# Designing a nanobody against a bacterial flavin reductase-like protein

Target, a bacterial flavin reductase-like domain-containing protein: MKEVSYKDLKFNPFNLLGKEWMLLSAGNEPDGCNTMTISWGHLGCIWGHNDPTVVVYIRPNRYTKTFVDKEDYFTLCVMDASFKKQMAYLGSVSGRDEDKIGKTGLTKVFAENSIYFKEAKLVLVCKKQYAADLKESGFIDKEVFDQAYPNGDLHTMYVGKIEKILVRDDEYLGK

Starting nanobody, numbered sequentially along the chain: QVQLQESGGGLVQAGGSLRLSCAASGNIFNTPITGWYRQAPGKEREFVAAIIDESITFYADSVKGRFTISRDNAKNTVYLQMNSLKPEDTAVYYCASDLGDYWGQGTQVTVSS

Backbone model:
Amino acid sequence: MKEVSYKDLKFNPFNLLGKEWMLLSAGNEPDGCNTMTISWGHLGCIWGHNDPTVVVYIRPNRYTKTFVDKEDYFTLCVMDASFKKQMAYLGSVSGRDEDKIGKTGLTKVFAENSIYFKEAKLVLVCKKQYAADLKESGFIDKEVFDQAYPNGDLHTMYVGKIEKILVRDDEYLGK
Amino acid sequence: QVQLQESGGGLVQAGGSLRLSCAASGNIFNTPITGWYRQAPGKEREFVAAIIDESITFYADSVKGRFTISRDNAKNTVYLQMNSLKPEDTAVYYCASDLGDYWGQGTQVTVSS
């Protein structure tokens, strides 16, 4: 994989998140790691003129949250469509009771202050800058809250600075 | 907005069958995955089955060979056919879409011995 600038990226973010999905991962080699599949999030800029950031959301009962809360970094991996079943599995089962990463055959890479997957087409290496729980009182459209959180399991929002971007090929580049 | 409604739960004797339905309304499935989860009293919610598109399925080991997930896109509905039910299958069954982003209210399944 090669490192690129955020200025070279070209893709539809709604397709990247909503159709292609991403693996959200955190951890380190001595203490272990975990991953989950996400389809919700944001790509943008905040707290600087040229500081690209992501926003990700994690429900309180997800095992990956314990790793994201502990680590300074997390990664987002976009995978080829041939991995869709593995991504669905990783988003559907908990890593608390089984080695779900091992069952997928994905190759862990402990690098860039975190963990990502060798098979990824795009890797965003993110340093956490801000975390806050969503609050019921913040929902101006109450129907959104009622549909998303009938069990009161409000997401924690994480903002991460994108410090490094790795690509496998030119698919996400604007040349 | 997304709304998911489960139906088909009830009381059944061990060895019996039930078919659960998850009907979706609104502008709902922009992603091709729907899943079933269950929660027994005093336990964490656990994965049961999922379907990607109309054909790619996967199951928890505890239900393989007994449960079948299927999808009818014309009706915007996903089914869980549960055969050879055991008392251990007693739980509230939840339908979820979009990798657990939206959930139904649940339907009770009780399997008596």

All structures and changes in binding described here were computed, not measured.

## 1. D101E

Predicted affinity for the CDR3 mutant D101E stayed about the same. D101 lay against target W40 and made a backbone hydrogen bond to target R59. The longer glutamate kept both, adding a salt bridge to R59 and a hydrogen bond to target H155. The nanobody also shifted, changing contacts elsewhere, which may have offset these additions. The starting design remained the baseline.

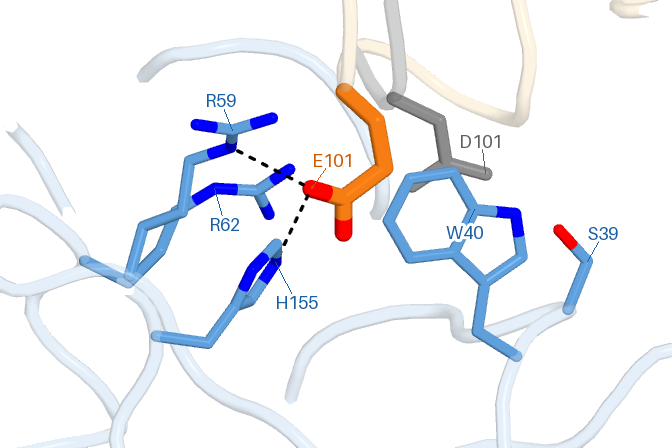
D101E near target W40, R59 and H155, with the old side chain gray, the new one orange and target residues blue, as in all close-ups. Each close-up shows one of several predicted models, with close polar atoms joined by dashes; some don't hold up in repeat predictions, and the text doesn't count them.

## 2. I33L/I52L

The double mutation I33L/I52L was expected to strengthen the complex. In CDR1, L33 touched target W21 and A88, as isoleucine had. In CDR2, L52 kept the contact with A88 and reached target K84. CDR3 also engaged more closely: L99 met target S39, and L99 and G100 formed backbone hydrogen bonds to target R62 and R59, respectively. Leucine branches farther from the backbone than isoleucine and perhaps fitted better, although neither mutation could be credited alone. This mutant became the baseline.

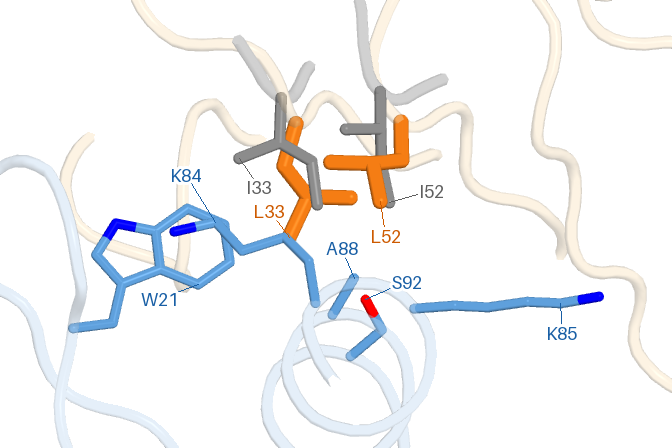
I33L/I52L beside target W21, K84 and A88.

## 3. L99F

With L99F in CDR3, modelled recognition of the target continued essentially unaltered. L99 rested on target W21, T37, I38 and S39. Phenylalanine gained target G91 but gave up I38, while binder L33 lost W21. The ring apparently traded contacts without improving the overall fit, and the baseline was kept.

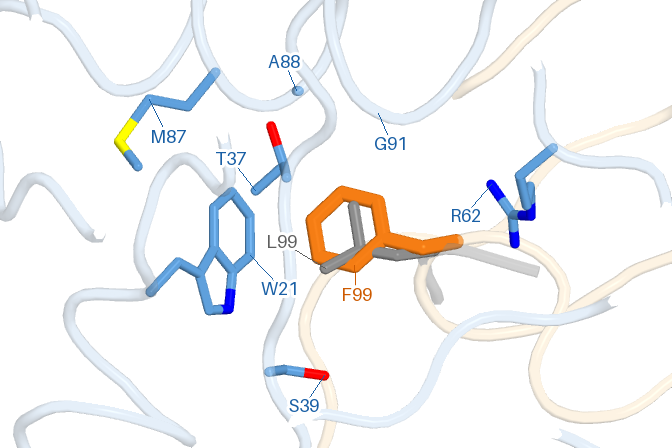
L99F among target W21, T37, S39 and G91.

## 4. L33H

Predicted affinity for the CDR1 mutant L33H barely moved. Histidine preserved leucine's contacts with target W21 and A88 and added a hydrogen bond to target S92. Shedding water from a polar ring costs energy, which may have cancelled the benefit. L33 was retained.

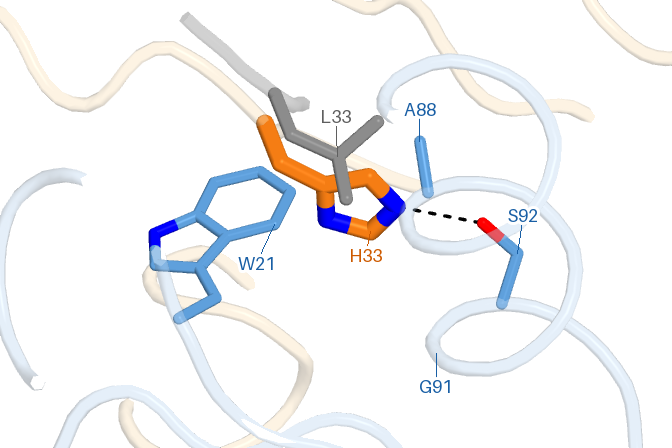
L33H with target W21, A88 and S92.

## 5. A50N/L99Q

The pair A50N/L99Q was expected to weaken the complex severely. In the baseline, A50 of CDR2 only grazed target S92, whereas L99 lay against target W21 and residues 37–39. The mutant could not be placed reliably on the target. Poorly satisfied amide groups were a possible cause, but the two mutations were not separated, and both were discarded.

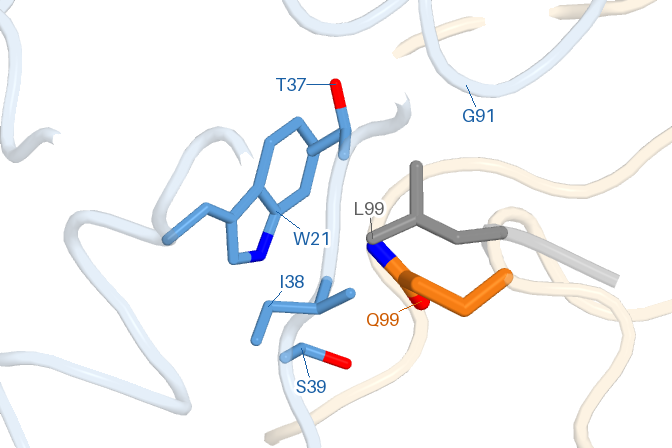
L99Q, one of the two mutations, near target W21, T37, I38 and S39.

## 6. I56V

When I56V was made in CDR2, computed recognition was much as before. Both side chains touched target K85, suggesting that isoleucine's extra carbon contributed little. The baseline kept I56.

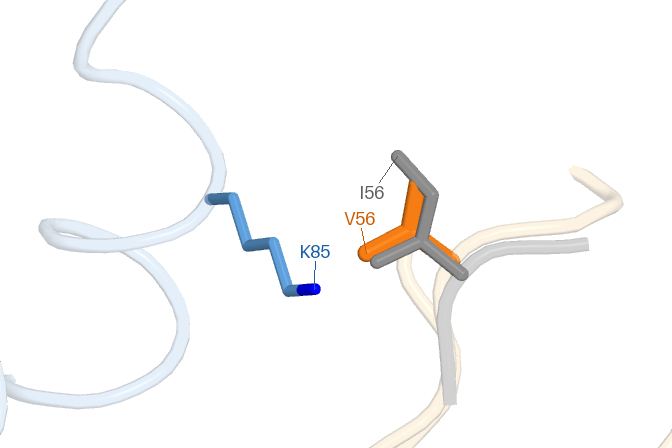
I56V next to target K85.

## 7. P32E

Predicted affinity for the CDR1 mutant P32E held roughly level. Glutamate maintained proline's contact with target W21 and formed a salt bridge with target K84. Such bridges often yield little when water competes for the charges, and losing proline's rigidity may also have carried a cost. The mutation was not adopted.

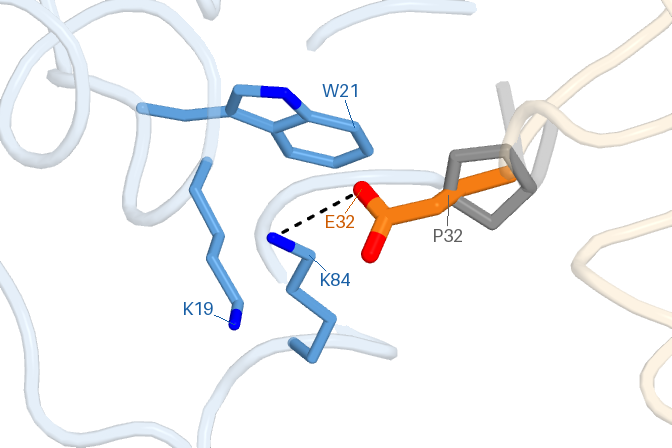
P32E near target K19, W21 and K84.

## 8. L52V/L99I

Together, L52V and L99I were expected to weaken the complex. The shorter V52 still touched target K84 but no longer reached A88. I99 exchanged target I38 for G91 and lost the backbone hydrogen bond to target R62. Either change could have loosened the fit, and a new backbone hydrogen bond from binder Q1 to target Q147 evidently did not compensate. Both leucines stayed.

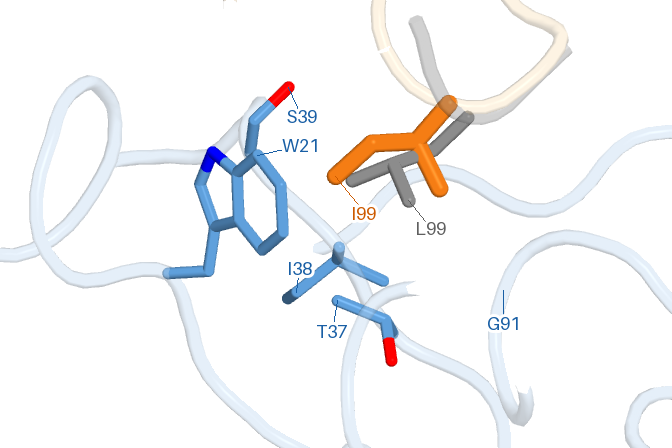
L99I, from the double mutant, with target W21, T37, I38, S39 and G91.

## 9. L52F/L99R

With L52F/L99R, modelled recognition deteriorated. F52 added target W21 to leucine's contacts with K84 and A88. R99 formed hydrogen bonds to target S39 and the T37 backbone, but lost W21 and I38; binder L33 lost W21 too. Putting a charge in place of nonpolar packing may have been costly, though crowding by F52 could not be excluded. The baseline stood.

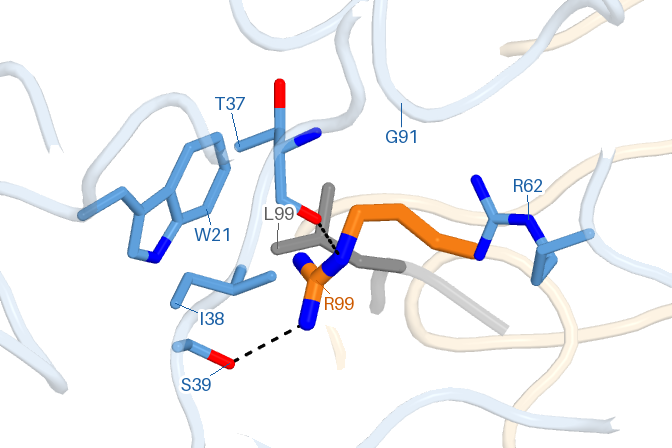
L99R, from the double mutant, near target W21, T37, S39 and R62.

## 10. L33E

Predicted affinity for the L33E mutant fell sharply. Leucine had lain against target W21 and A88, and with glutamate no dependable binding arrangement emerged. Those nonpolar side chains presumably offered a carboxylate nothing to replace its surrounding water. The mutation was dropped.

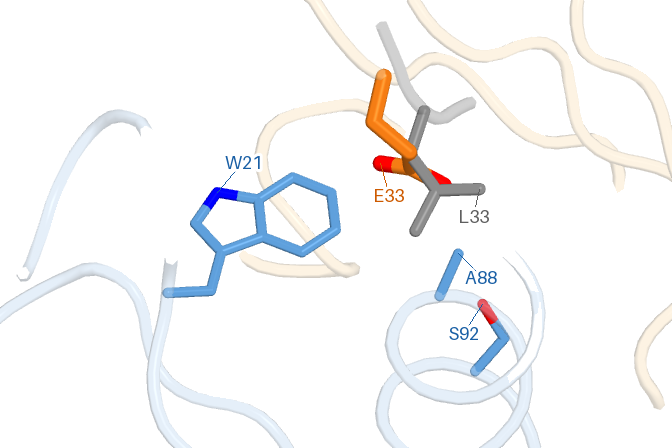
L33E facing target W21, A88 and S92.

## 11. A50Y

The CDR2 mutation A50Y was expected to leave the complex about as stable as before. Where alanine had scarcely reached target S92, tyrosine contacted A88, Y89 and S92. However, binder F58 lost target K85 and A88, and binder Y102 lost target Q147. The new ring seemed to compete with F58 for the same helix, so the baseline retained A50.

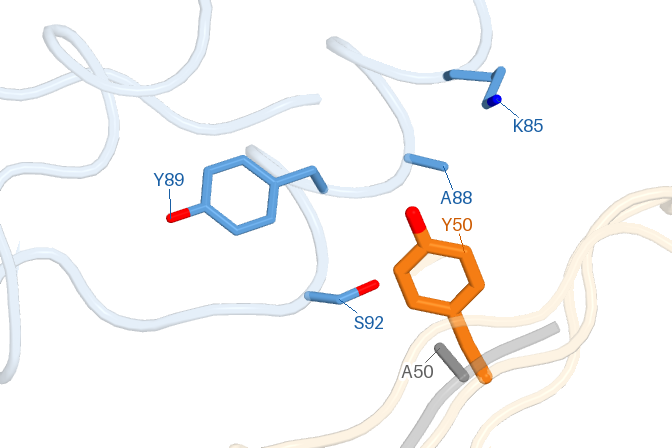
A50Y against target K85, A88, Y89 and S92.

## 12. L33Y/F58Y

Once L33Y/F58Y was introduced, computed recognition deteriorated markedly. L33 had touched target W21 and A88, and F58 of CDR2 had covered target K85, A88 and Y89. The mutant's position on the target was too uncertain for contacts to be assigned. Extra bulk at 33 or a buried hydroxyl at 58 might have been responsible. Neither mutation was carried forward.

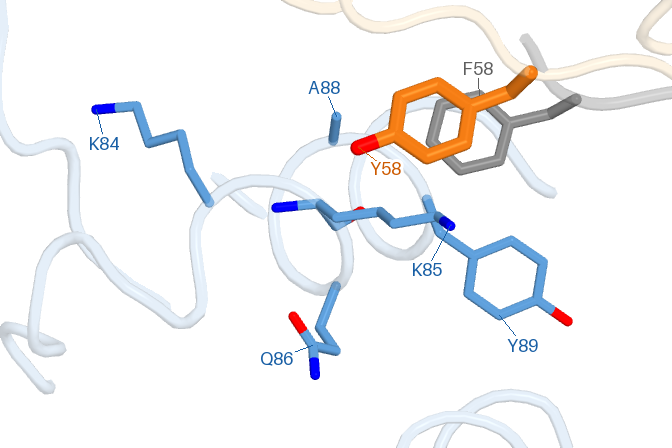
F58Y, one of the two mutations, beside target K85, A88 and Y89.

## 13. L99T

Predicted affinity for the L99T mutant was nearly unchanged. Threonine lost leucine's contacts with target I38 and S39, but kept W21, T37 and the backbone hydrogen bond to R62. Its new hydrogen bond to the T37 backbone may have repaid the lost packing, suggesting that this site accepted a small polar group given a partner. L99 remained in the baseline.

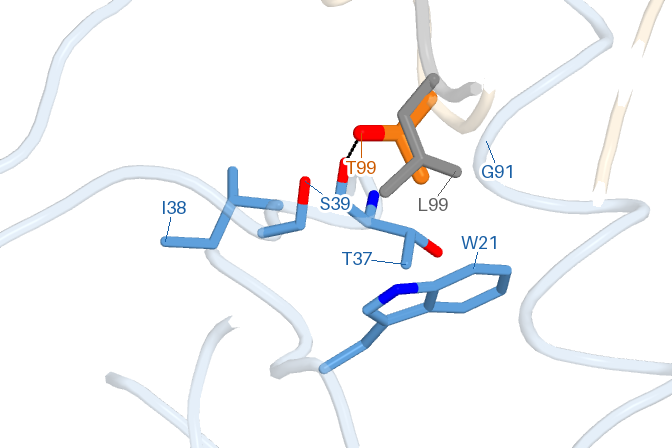
L99T with target W21, T37, I38 and S39.

## 14. G100K

The CDR3 mutation G100K was expected to strengthen the complex. Glycine had supplied a backbone hydrogen bond to target R59. Lysine lost this and instead lay against target R62, despite their like charges, while binder D98 gained hydrogen bonds to target S39 and W40. Packing by lysine's hydrocarbon stem, or a better-organized loop once the flexible glycine was gone, may have outweighed the repulsion. The mutant became the baseline.

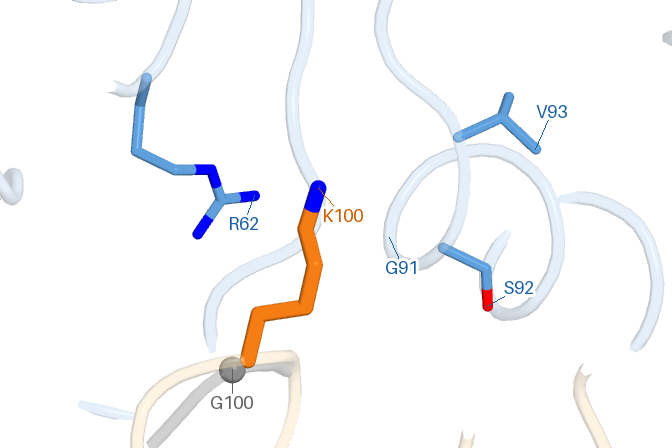
G100K near target R62, G91, S92 and V93.

## 15. L99F with K100 present

When L99F was made on this baseline, modelled recognition improved. Phenylalanine kept all of leucine's contacts, with target W21, T37, I38 and S39, and added G91. It also restored the backbone hydrogen bond to target R62, which had lapsed after G100K. Binder L33 lost W21 and D98 lost its hydrogen bond to S39, but I38 was retained, unlike in mutant 3. K100 had perhaps positioned the loop to accommodate the ring. F99 joined the baseline.

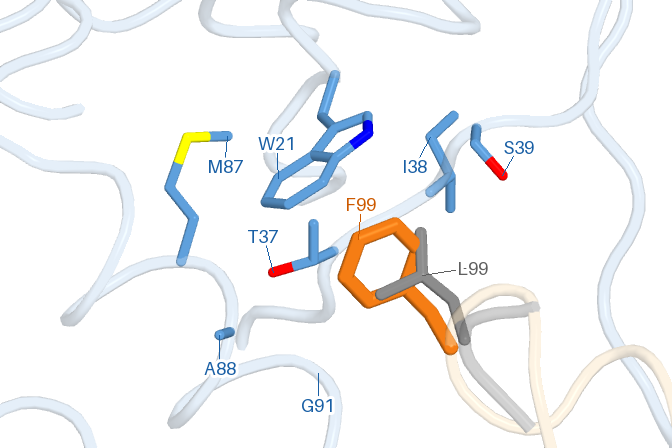
L99F among target W21, T37, I38, S39 and G91.

## 16. T31F/K100P

Predicted affinity for the T31F/K100P mutant went down. Position 31, in CDR1, made no lasting target contact with either side chain. P100 made a backbone hydrogen bond to target R59 but lacked lysine's packing against R62. Binder D98 also lost its hold on target W40, and D101 lost a hydrogen bond to target H155. These losses pointed toward proline reshaping CDR3, although an indirect effect of F31 remained possible. The baseline was kept.

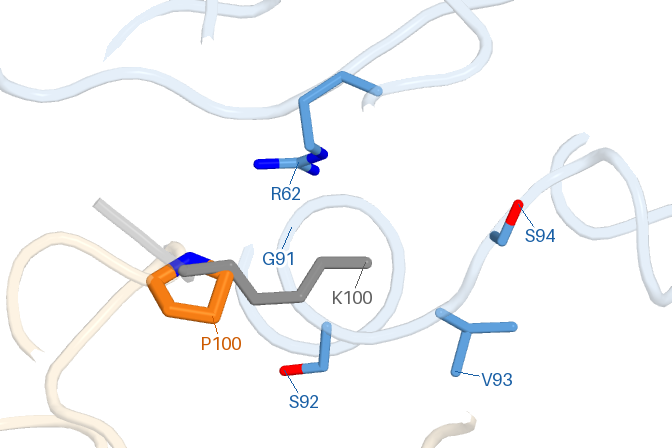
K100P, from the double mutant, near target R62, S92 and V93.

## 17. L33R

The mutation L33R was expected to weaken the complex greatly. Leucine had touched target A88, whereas arginine found no stable partner. In CDR3, D98 lost its hydrogen bond to target W40 and K100 left target R62, although D101 gained a salt bridge with target R59. Taken with L33E, this suggested that the site disfavored charge of either sign. L33 was retained.

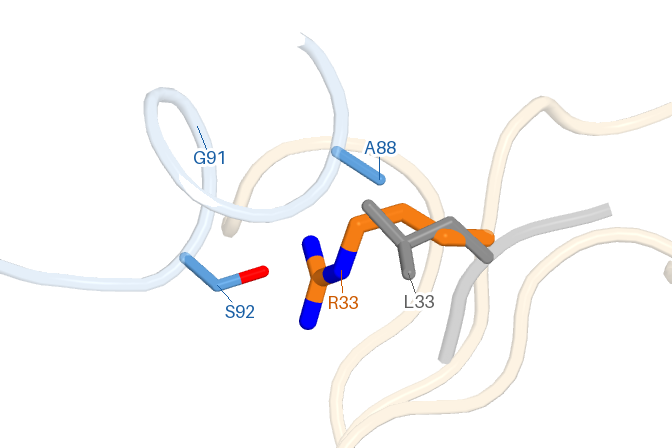
L33R facing target A88, G91 and S92.

## The final design and what the target favored

Mutant 15 was the best design overall, carrying I33L/I52L/L99F/G100K. Its interface was modelled with confidence, and its predicted binding was far better than that of the starting nanobody.

Final sequence: QVQLQESGGGLVQAGGSLRLSCAASGNIFNTPLTGWYRQAPGKEREFVAAILDESITFYADSVKGRFTISRDNAKNTVYLQMNSLKPEDTAVYYCASDFKDYWGQGTQVTVSS

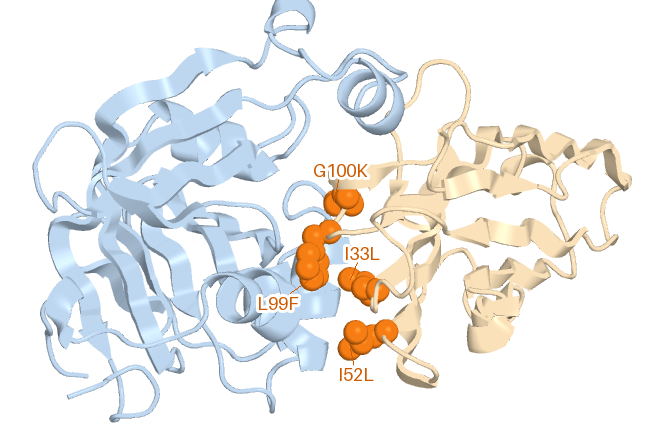
The final complex, with the target pale blue, the nanobody pale orange and side chains differing from the start as orange spheres.

The predictions favored largely nonpolar coverage of the target helix bearing K84, K85, A88 and Y89, supplied by binder L33, L52, I56 and F58. Framework F47 and Y37 extended the interface to target S92. Position 33 called for a medium-sized, uncharged side chain, with histidine tolerated. Leucine served well at 52, and valine sufficed at 56.

In CDR3, the predictions favored phenylalanine at 99, against target W21 and residues 37–39, but only with lysine at 100, alongside target R62. Binder D98, D101 and Y102 gathered around target W40, with D101 also hydrogen-bonding to R59 and H155.

The clearest thing to avoid was charge at position 33. The combinations A50N/L99Q and L33Y/F58Y were also strongly disfavored, and L52V/L99I, L52F/L99R and T31F/K100P less so. Added salt bridges at 32 or 101 and extra bulk at 50 brought no predicted gain, so a new contact was best judged by what happened to the rest of the interface.